Fitting a nanobody to a C-terminal sorting domain

A leucine in a short loop lies at the heart of this site, with binder side chains gathered around it. It belongs to the target, a secretion system C-terminal sorting domain-containing protein from Flavobacteriaceae, and the binder is a nanobody. The structures and binding effects described here may be plausible, but all are computed and none is measured.

Target sequence: MFVLNNGAVTDIVIDGTNLGTADNTIAGFSYYPNPTTGVLNLRSVDNIENVSIYNLLGQRVMDSRVDATSSQLDVSALSPGTYLMKVSVNGQIGTYKVLKD

Starting nanobody: EVQLQASGGGFVQPGGSLRLSCAASGSTFSDTPWGWFRQAPGKEREFVSAIDNPYYNKSYYADSVKGRFTISRDNSKNTVYLQMNSLRAEDTATYYCAPGYAGLFDDDFKYWGQGTQVTVSS

Here is the predicted structure of the unmutated complex.
């Protein structure tokens, strides 16, 4: 199933209910591909300040200062699995699910 | 409303074993990473273990429980399990089940449920 909400964590569903209660998305931000095999392209209408990626242990496995409206992240060193990416744009934090194959 | 029902806790002596279970419902159970978290009195909730989508065939453990705890899932029953062996006093806590990434929302995740109490004492 394609993620219609730009991969934001708001699609966590148990029994039809989203588990997030806050807006977890940033207007004008996108990332691709997802799933990725090694490269994650970031694009935003506004300046991307910082991007962090976490594994399910809660460990930060990537932290990158971007300060641009686009960037490529090399995630090839990440083992296959589900990750969460936190993106900062204009002081707003967006949280996104990243699938690494 | 969704109810994350963790069960199987109890009182046990050091070295003992318990098996926790958590039943969830919903159409996305199979695709969801699931996790176990715990909170001892006066401490912040901490990650214990997670099991990813079966496609990735991966499980994760906090260093403090690695080798003693085993996470598993049964997608036909929408249930996640935590087998806890060689229990220690330090394992005393309320245990919660949640999506594996729930701890990354810090205070924004509202669906921790009641949890199940595990008490390890002589």
């Amino acid at each position: 199933m394609f993620v219609l909400n730009n991969g934001a964590v708001t699609d966590i569903v148990i029994d039809g209910t989203n588990l997030g209660t806050a807006d977890n998305t940033i207007a004008g931000f996108s990332y691709y591909p997802n799933p990725t095999t090694g490269v994650l392209n970031l694009r935003s209408v506004d300046n991307i300040e910082n991007v962090s990626i976490y594994n399910l242990l809660g460990q930060r496995v990537m932290d990158s200062r971007v300060d641009a409206t686009s960037s490529q992240l090399d995630v090839s060193a990440l083992s296959p699995g589900t990750y969460l990416m936190k993106v900062s744009v204009n002081g707003q934090i967006g949280t996104y699910k990243v699938l690494k194959d | 409303e969704v109810q994350l029902q963790a069960s199987g806790g109890g009182f046990v002596q050091p070295g003992g074993s318990l098996r926790l279970s958590c039943a969830a419902s919903g159409s996305t159970f199979s695709d969801t990473p699931w996790g176990w978290f715990r909170q001892a009195p006066g401490k912040e909730r901490e990650f214990v273990s997670a099991i990813d989508n079966p496609y990735y065939n991966k499980s994760y453990y906090a260093d403090s429980v690695k080798g003693r705890f085993t996470i598993s899932r049964d997608n036909s029953k929408n249930t996640v399990y935590l087998q806890m062996n060689s229990l220690r006093a330090e394992d005393t806590a309320t245990y919660y089940c949640a999506p594996g990434y729930a701890g990354l929302f810090d205070d924004d995740f509202k669906y921790w449920g009641q949890g199940t109490q595990v008490t390890v004492s002589s």

Residues are numbered sequentially along each chain, without an antibody numbering scheme. The central leucine is target L56. The nanobody's CDR2 lies against target residues S79 to T82 and the chain's end, L99 to D101. Its CDR3 meets a strand surface around target Y54 and L84 and part of the N-terminal segment. Each mutant is made from the running best, initially the starting nanobody, and compared with it.

The first mutation is Y55R, in CDR2, where the tyrosine only grazes target D101. Set against the running best, the variant has superior predicted binding. The arginine forms a salt bridge with D101, and as the pose shifts, binder Y56 adds a hydrogen bond to the backbone of target K100. Some contacts with the target's N-terminal segment are lost, but pairing a positive side chain with the acidic chain end probably outweighs them. Y55R is carried forward.

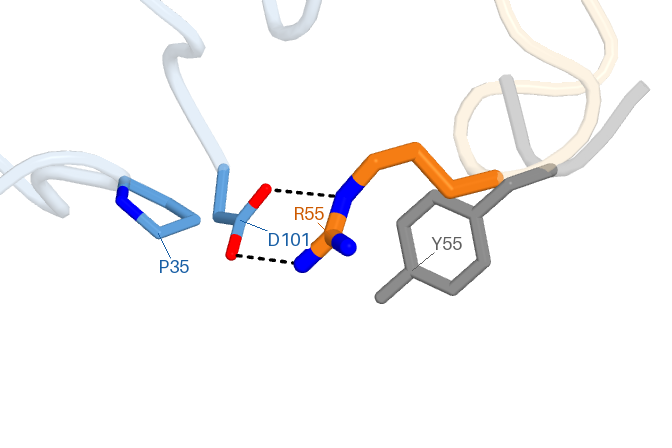
Y55R near target P35 and D101, with the old side chain in gray, the new one in orange and target residues in blue. Only one of the repeated predictions is pictured each time, with dashes for its possible hydrogen bonds; the text goes by what most predictions agree on, which may be fewer bonds.

F109W enlarges a CDR3 phenylalanine that rests on target L4 and I12. After this mutation, the predicted affinity is about the same. The tryptophan finds no lasting contact, while binder Y101 and F105 pick up target V9. The original packing appears to be replaceable, and the running best stands.

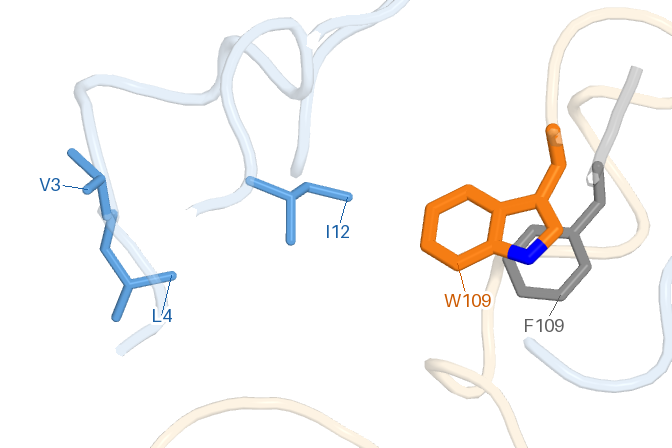
F109W beside target V3, L4 and I12.

Y111D puts an acid in place of a CDR3 tyrosine lying against target V3 and I14. Following the mutation, the modelled complex shows essentially unchanged binding. The aspartate merely brushes I14, which suggests that the ring contributes little here. The mutation is not kept.

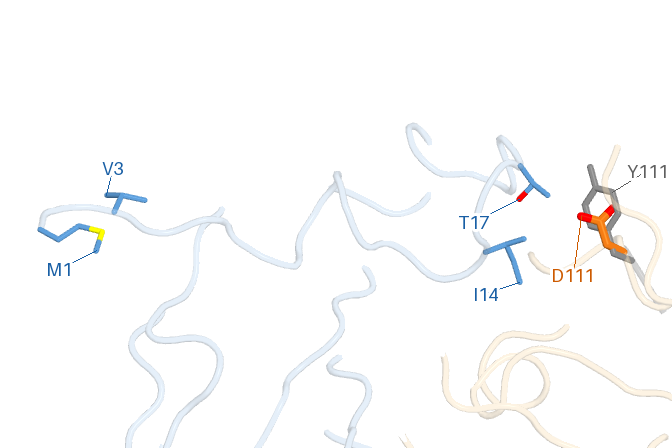
Y111D with target M1, V3, I14 and T17.

Y101K/F105A replaces two CDR3 aromatics: both pack against target L84, and F105 also meets target T95. In the prediction, this mutant looks like a step backward, and it is set aside. K101 lies against target V13 and I14, with a backbone hydrogen bond to V13, while A105 makes no steady contact. Binder L104 also leaves target Y54 and G58. Uncovering the hydrophobic strand surface is a likely cost, though the two mutations cannot be judged separately.

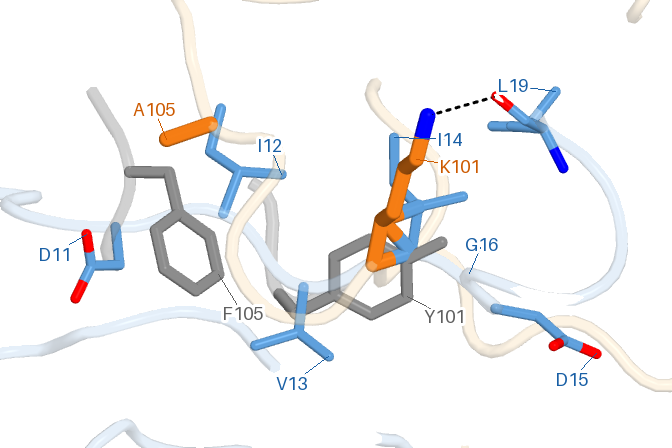
Y101K/F105A near target I12, V13 and I14, with the old binder laid onto the new pose.

Y56S shortens a CDR2 tyrosine that packs against target P80, G81, L99, K100 and D101, and hydrogen-bonds to D101 and the K100 backbone. Given Y56S, the variant is expected to fall far short of the running best. The serine touches only P80. It retains a hydroxyl, but apparently lacks the reach and surface to span the loop and the chain end. The tyrosine stays.

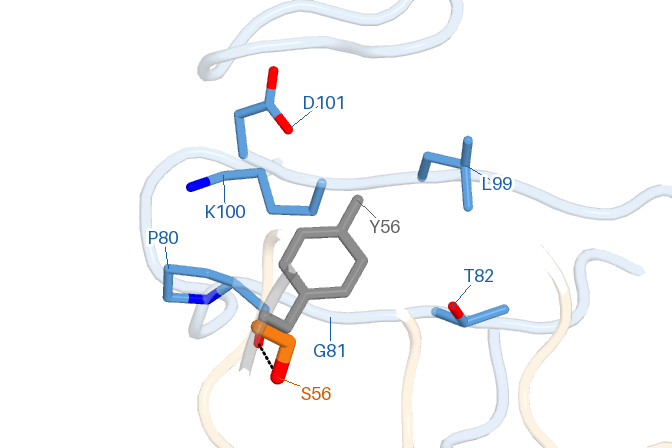
Y56S among target P80, G81, L99, K100 and D101.

F109L exchanges the CDR3 ring on target L4 and I12 for an aliphatic side chain. The variant behaves in the model as a binder roughly equivalent to the running best, and is not adopted. Like tryptophan, leucine holds no steady contact here, further evidence that this packing is dispensable.

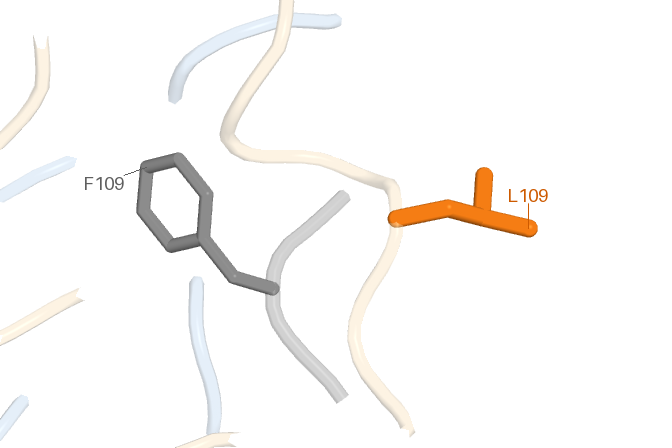
F109L, with the old binder laid onto the new pose and no target residue near enough to draw.

D52R reverses the charge of a CDR2 aspartate that packs against target L56 and T82 and hydrogen-bonds to both the side chain and backbone of T82. Against the running best, its computed binding is far inferior. No reliable pose emerges, so new contacts cannot be described. A long hydrogen-bond donor probably cannot stand in for a compact acceptor in this close fit. D52 is retained.

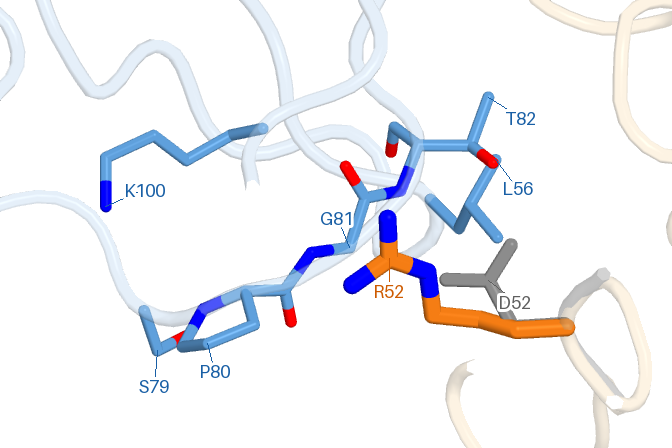
D52R near target L56, G81 and T82, with the variant laid onto the earlier design's pose.

N53G removes the next CDR2 side chain, which only just reaches target T82. After N53G, the predicted affinity is lower, and the mutation is dropped. The glycine has no steady contact, although the shifted pose gains some elsewhere, including binder R55 on target P35. The contacts do not explain the loss; glycine may loosen the loop that presents binder D52 and Y56.

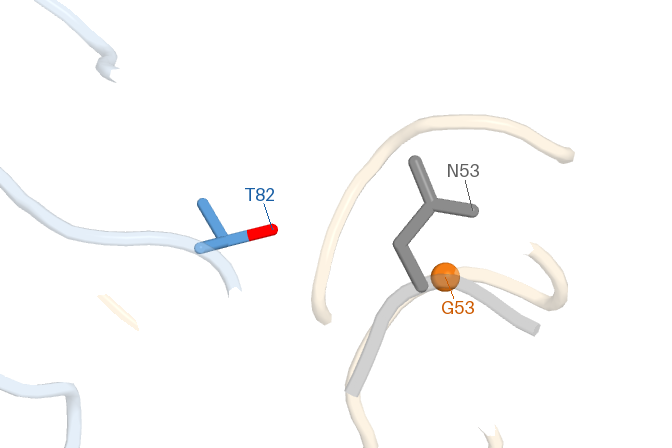
N53G beside target T82.

N53I/Y101W changes the same asparagine, at the edge of target T82, together with the CDR3 tyrosine on target L84. Following these mutations, the complex shows improved predicted binding. I53 only skims target T82 and L99, whereas W101 packs against target F2, N55, L56, T82, Y83 and L84 and hydrogen-bonds to the N55 backbone. The pose adjusts: the backbone of binder D31 bonds to target K97, binder L104 moves to target L57, and binder F105 to target Y54. The broad indole plausibly fills this largely hydrophobic patch better, but neither mutation is tested alone, so the credit belongs to the pair. Both join Y55R in the running best.

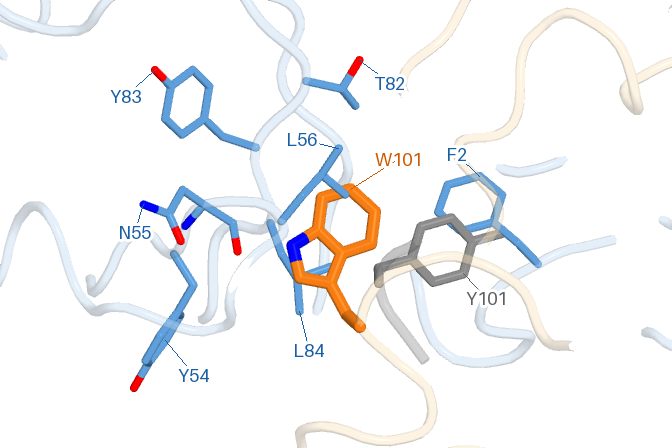
Y101W among target F2, N55, L56, T82, Y83 and L84.

L104I moves the branch point of the CDR3 leucine that now touches target L57. This mutant looks like a wash in the prediction. The isoleucine settles on target Y54 and G58, while binder F105 gains target T95 and binder W101 loses its packing on target N55. One hydrophobic arrangement seems as serviceable as the other, and leucine remains.

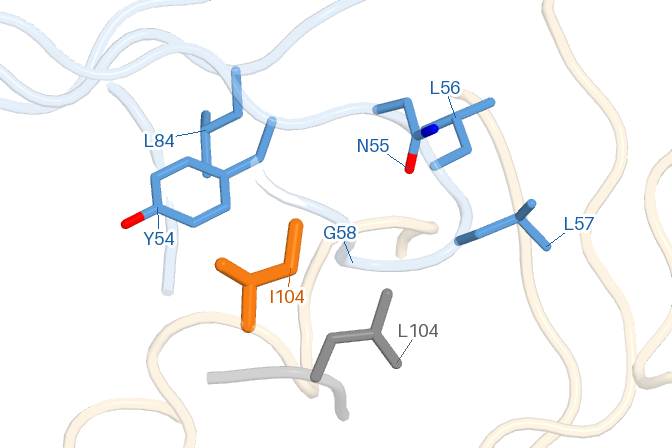
L104I near target Y54, L57 and G58.

D108S/F109W alters two CDR3 residues that have no steady target contact in the running best. The variant is expected to roughly equal it in binding. Neither new side chain engages the target, which probably explains the indifference, and the pair is not carried forward.

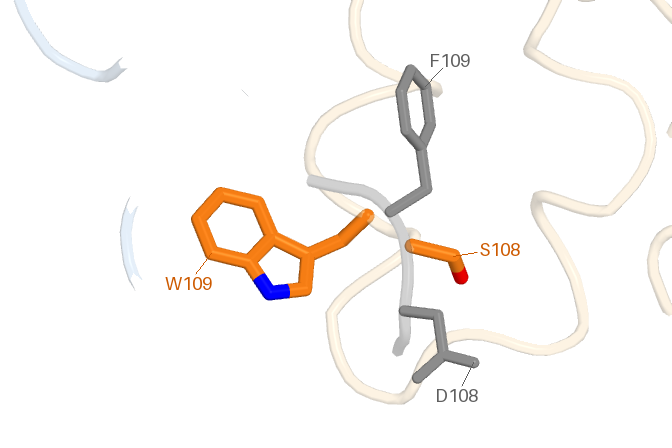
D108S/F109W, with the old binder laid onto the new pose and no target residue within drawing range.

T32S removes a methyl group from a CDR1 threonine in marginal contact with target I12. The variant is modelled as a binder on a par with the running best. The serine gives up that contact, which is presumably too slight to matter. Threonine stays.

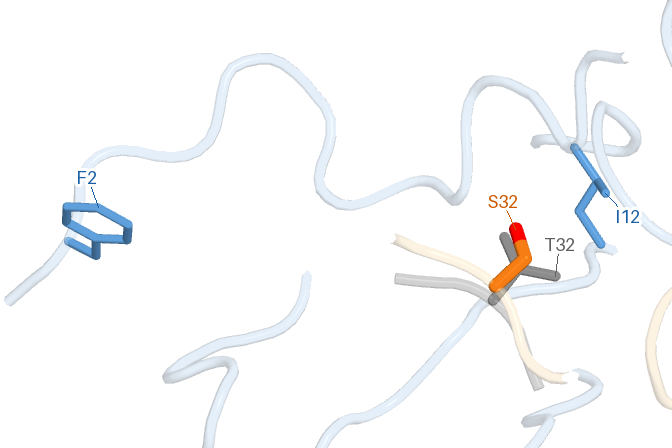
T32S with target F2 and I12.

F109W now returns alone, in a background where the phenylalanine has no steady hold on the target. Set against the running best, its predicted binding is practically indistinguishable. The tryptophan also stays clear, so its extra surface appears to go unused. The running best is unchanged.

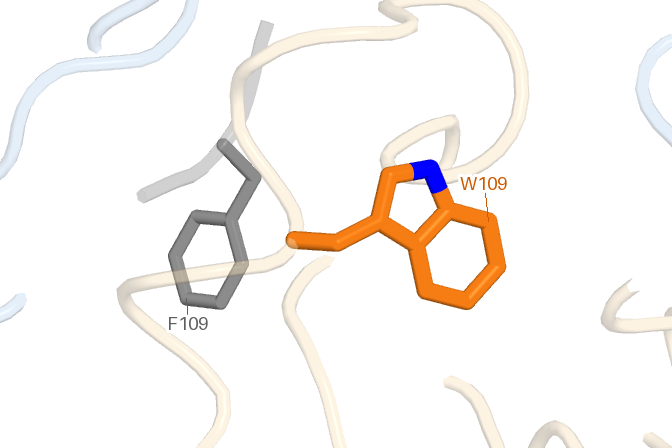
F109W, with the old binder laid onto the new pose and no target residue close enough to show.

Y56S is also made in this background, where the tyrosine still spans target P80, G81 and L99 to D101 with its hydrogen bonds intact. After the mutation, the computed affinity is far lower. The serine manages only a hydrogen bond to the backbone of target P80. The N53I/Y101W pair evidently cannot make up for the missing ring, and Y56 is kept.

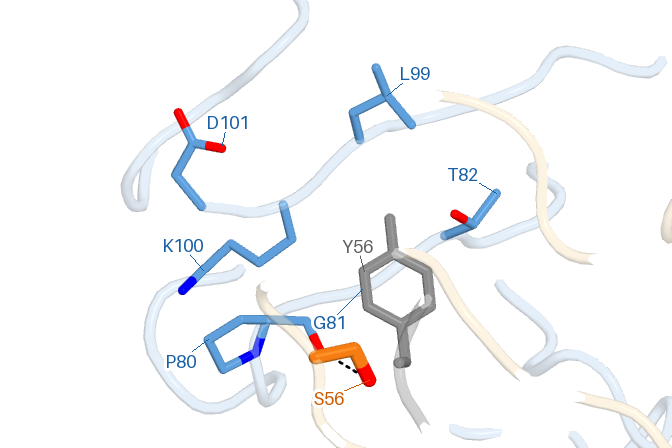
Y56S with target P80, G81, L99, K100 and D101.

Y111S trims the CDR3 tyrosine, which in this pose lies on target L19. Following Y111S, the complex shows about the same predicted binding. The serine has no steady contact. As with aspartate here, losing the ring seems to cost little, and the running best stands.

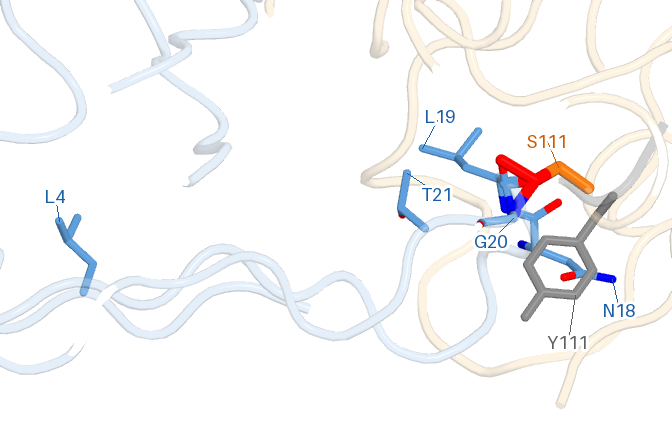
Y111S near target L4, N18 and L19.

G100P/D108S changes a CDR3 glycine that grazes target F2 and L56 and an aspartate with no steady contact. By prediction, the mutant looks like neither a gain nor a loss. P100 packs against target L56 and S108 remains unengaged, while binder W101 loses its packing on target N55. These small exchanges may cancel, and neither mutation is kept.

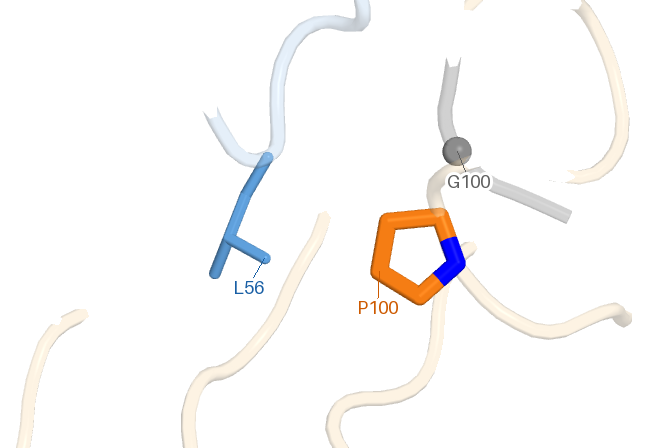
G100P beside target L56.

Y56D substitutes an acid for the CDR2 tyrosine that bridges target P80 and G81 to the chain end. Given Y56D, the variant is expected to bind far less well than the running best, and it is discarded. The model finds no dependable pose. Aspartate, like serine, lacks the ring's reach, and it may also be repelled by target D101.

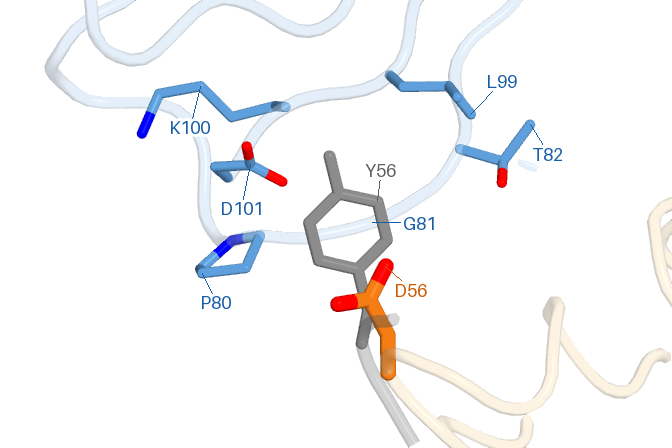
Y56D near target P80, G81, L99, K100 and D101.

The overall best is therefore N53I/Y55R/Y101W. It is predicted to bind far better than the starting nanobody, with moderate confidence in the modelled interface.

Final nanobody: EVQLQASGGGFVQPGGSLRLSCAASGSTFSDTPWGWFRQAPGKEREFVSAIDIPRYNKSYYADSVKGRFTISRDNSKNTVYLQMNSLRAEDTATYYCAPGWAGLFDDDFKYWGQGTQVTVSS

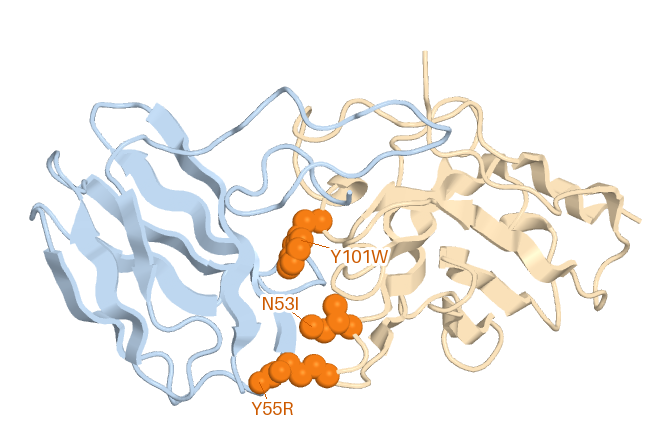
The whole final complex, with the target in pale blue, the binder in pale orange and the side chains that differ from the start as orange spheres.

The predictions favor a binder whose CDR2 grips the target's P80 to T82 stretch and its chain end. That means a compact hydrogen-bond acceptor, aspartate, at binder position 52 for target T82, an arginine at 55 for target D101, and a tyrosine at 56 to both pack and hydrogen-bond. In CDR3, they favor aromatic cover over target L56 and L84, best supplied here by W101, in company with I53 in CDR2 and with F105 nearby. Binder P33, F47, K58 and Y60 also contact the target, but are untested.

The predictions argue against arginine at binder position 52, glycine at 53, short polar side chains at 56, and removing the rings at 101 and 105 together. The mutations tried at binder positions 32, 100, 104, 108, 109 and 111 make little predicted difference, so the target's shifting contacts with the far end of CDR3 appear to matter much less than the fit around its L56, T82 and D101.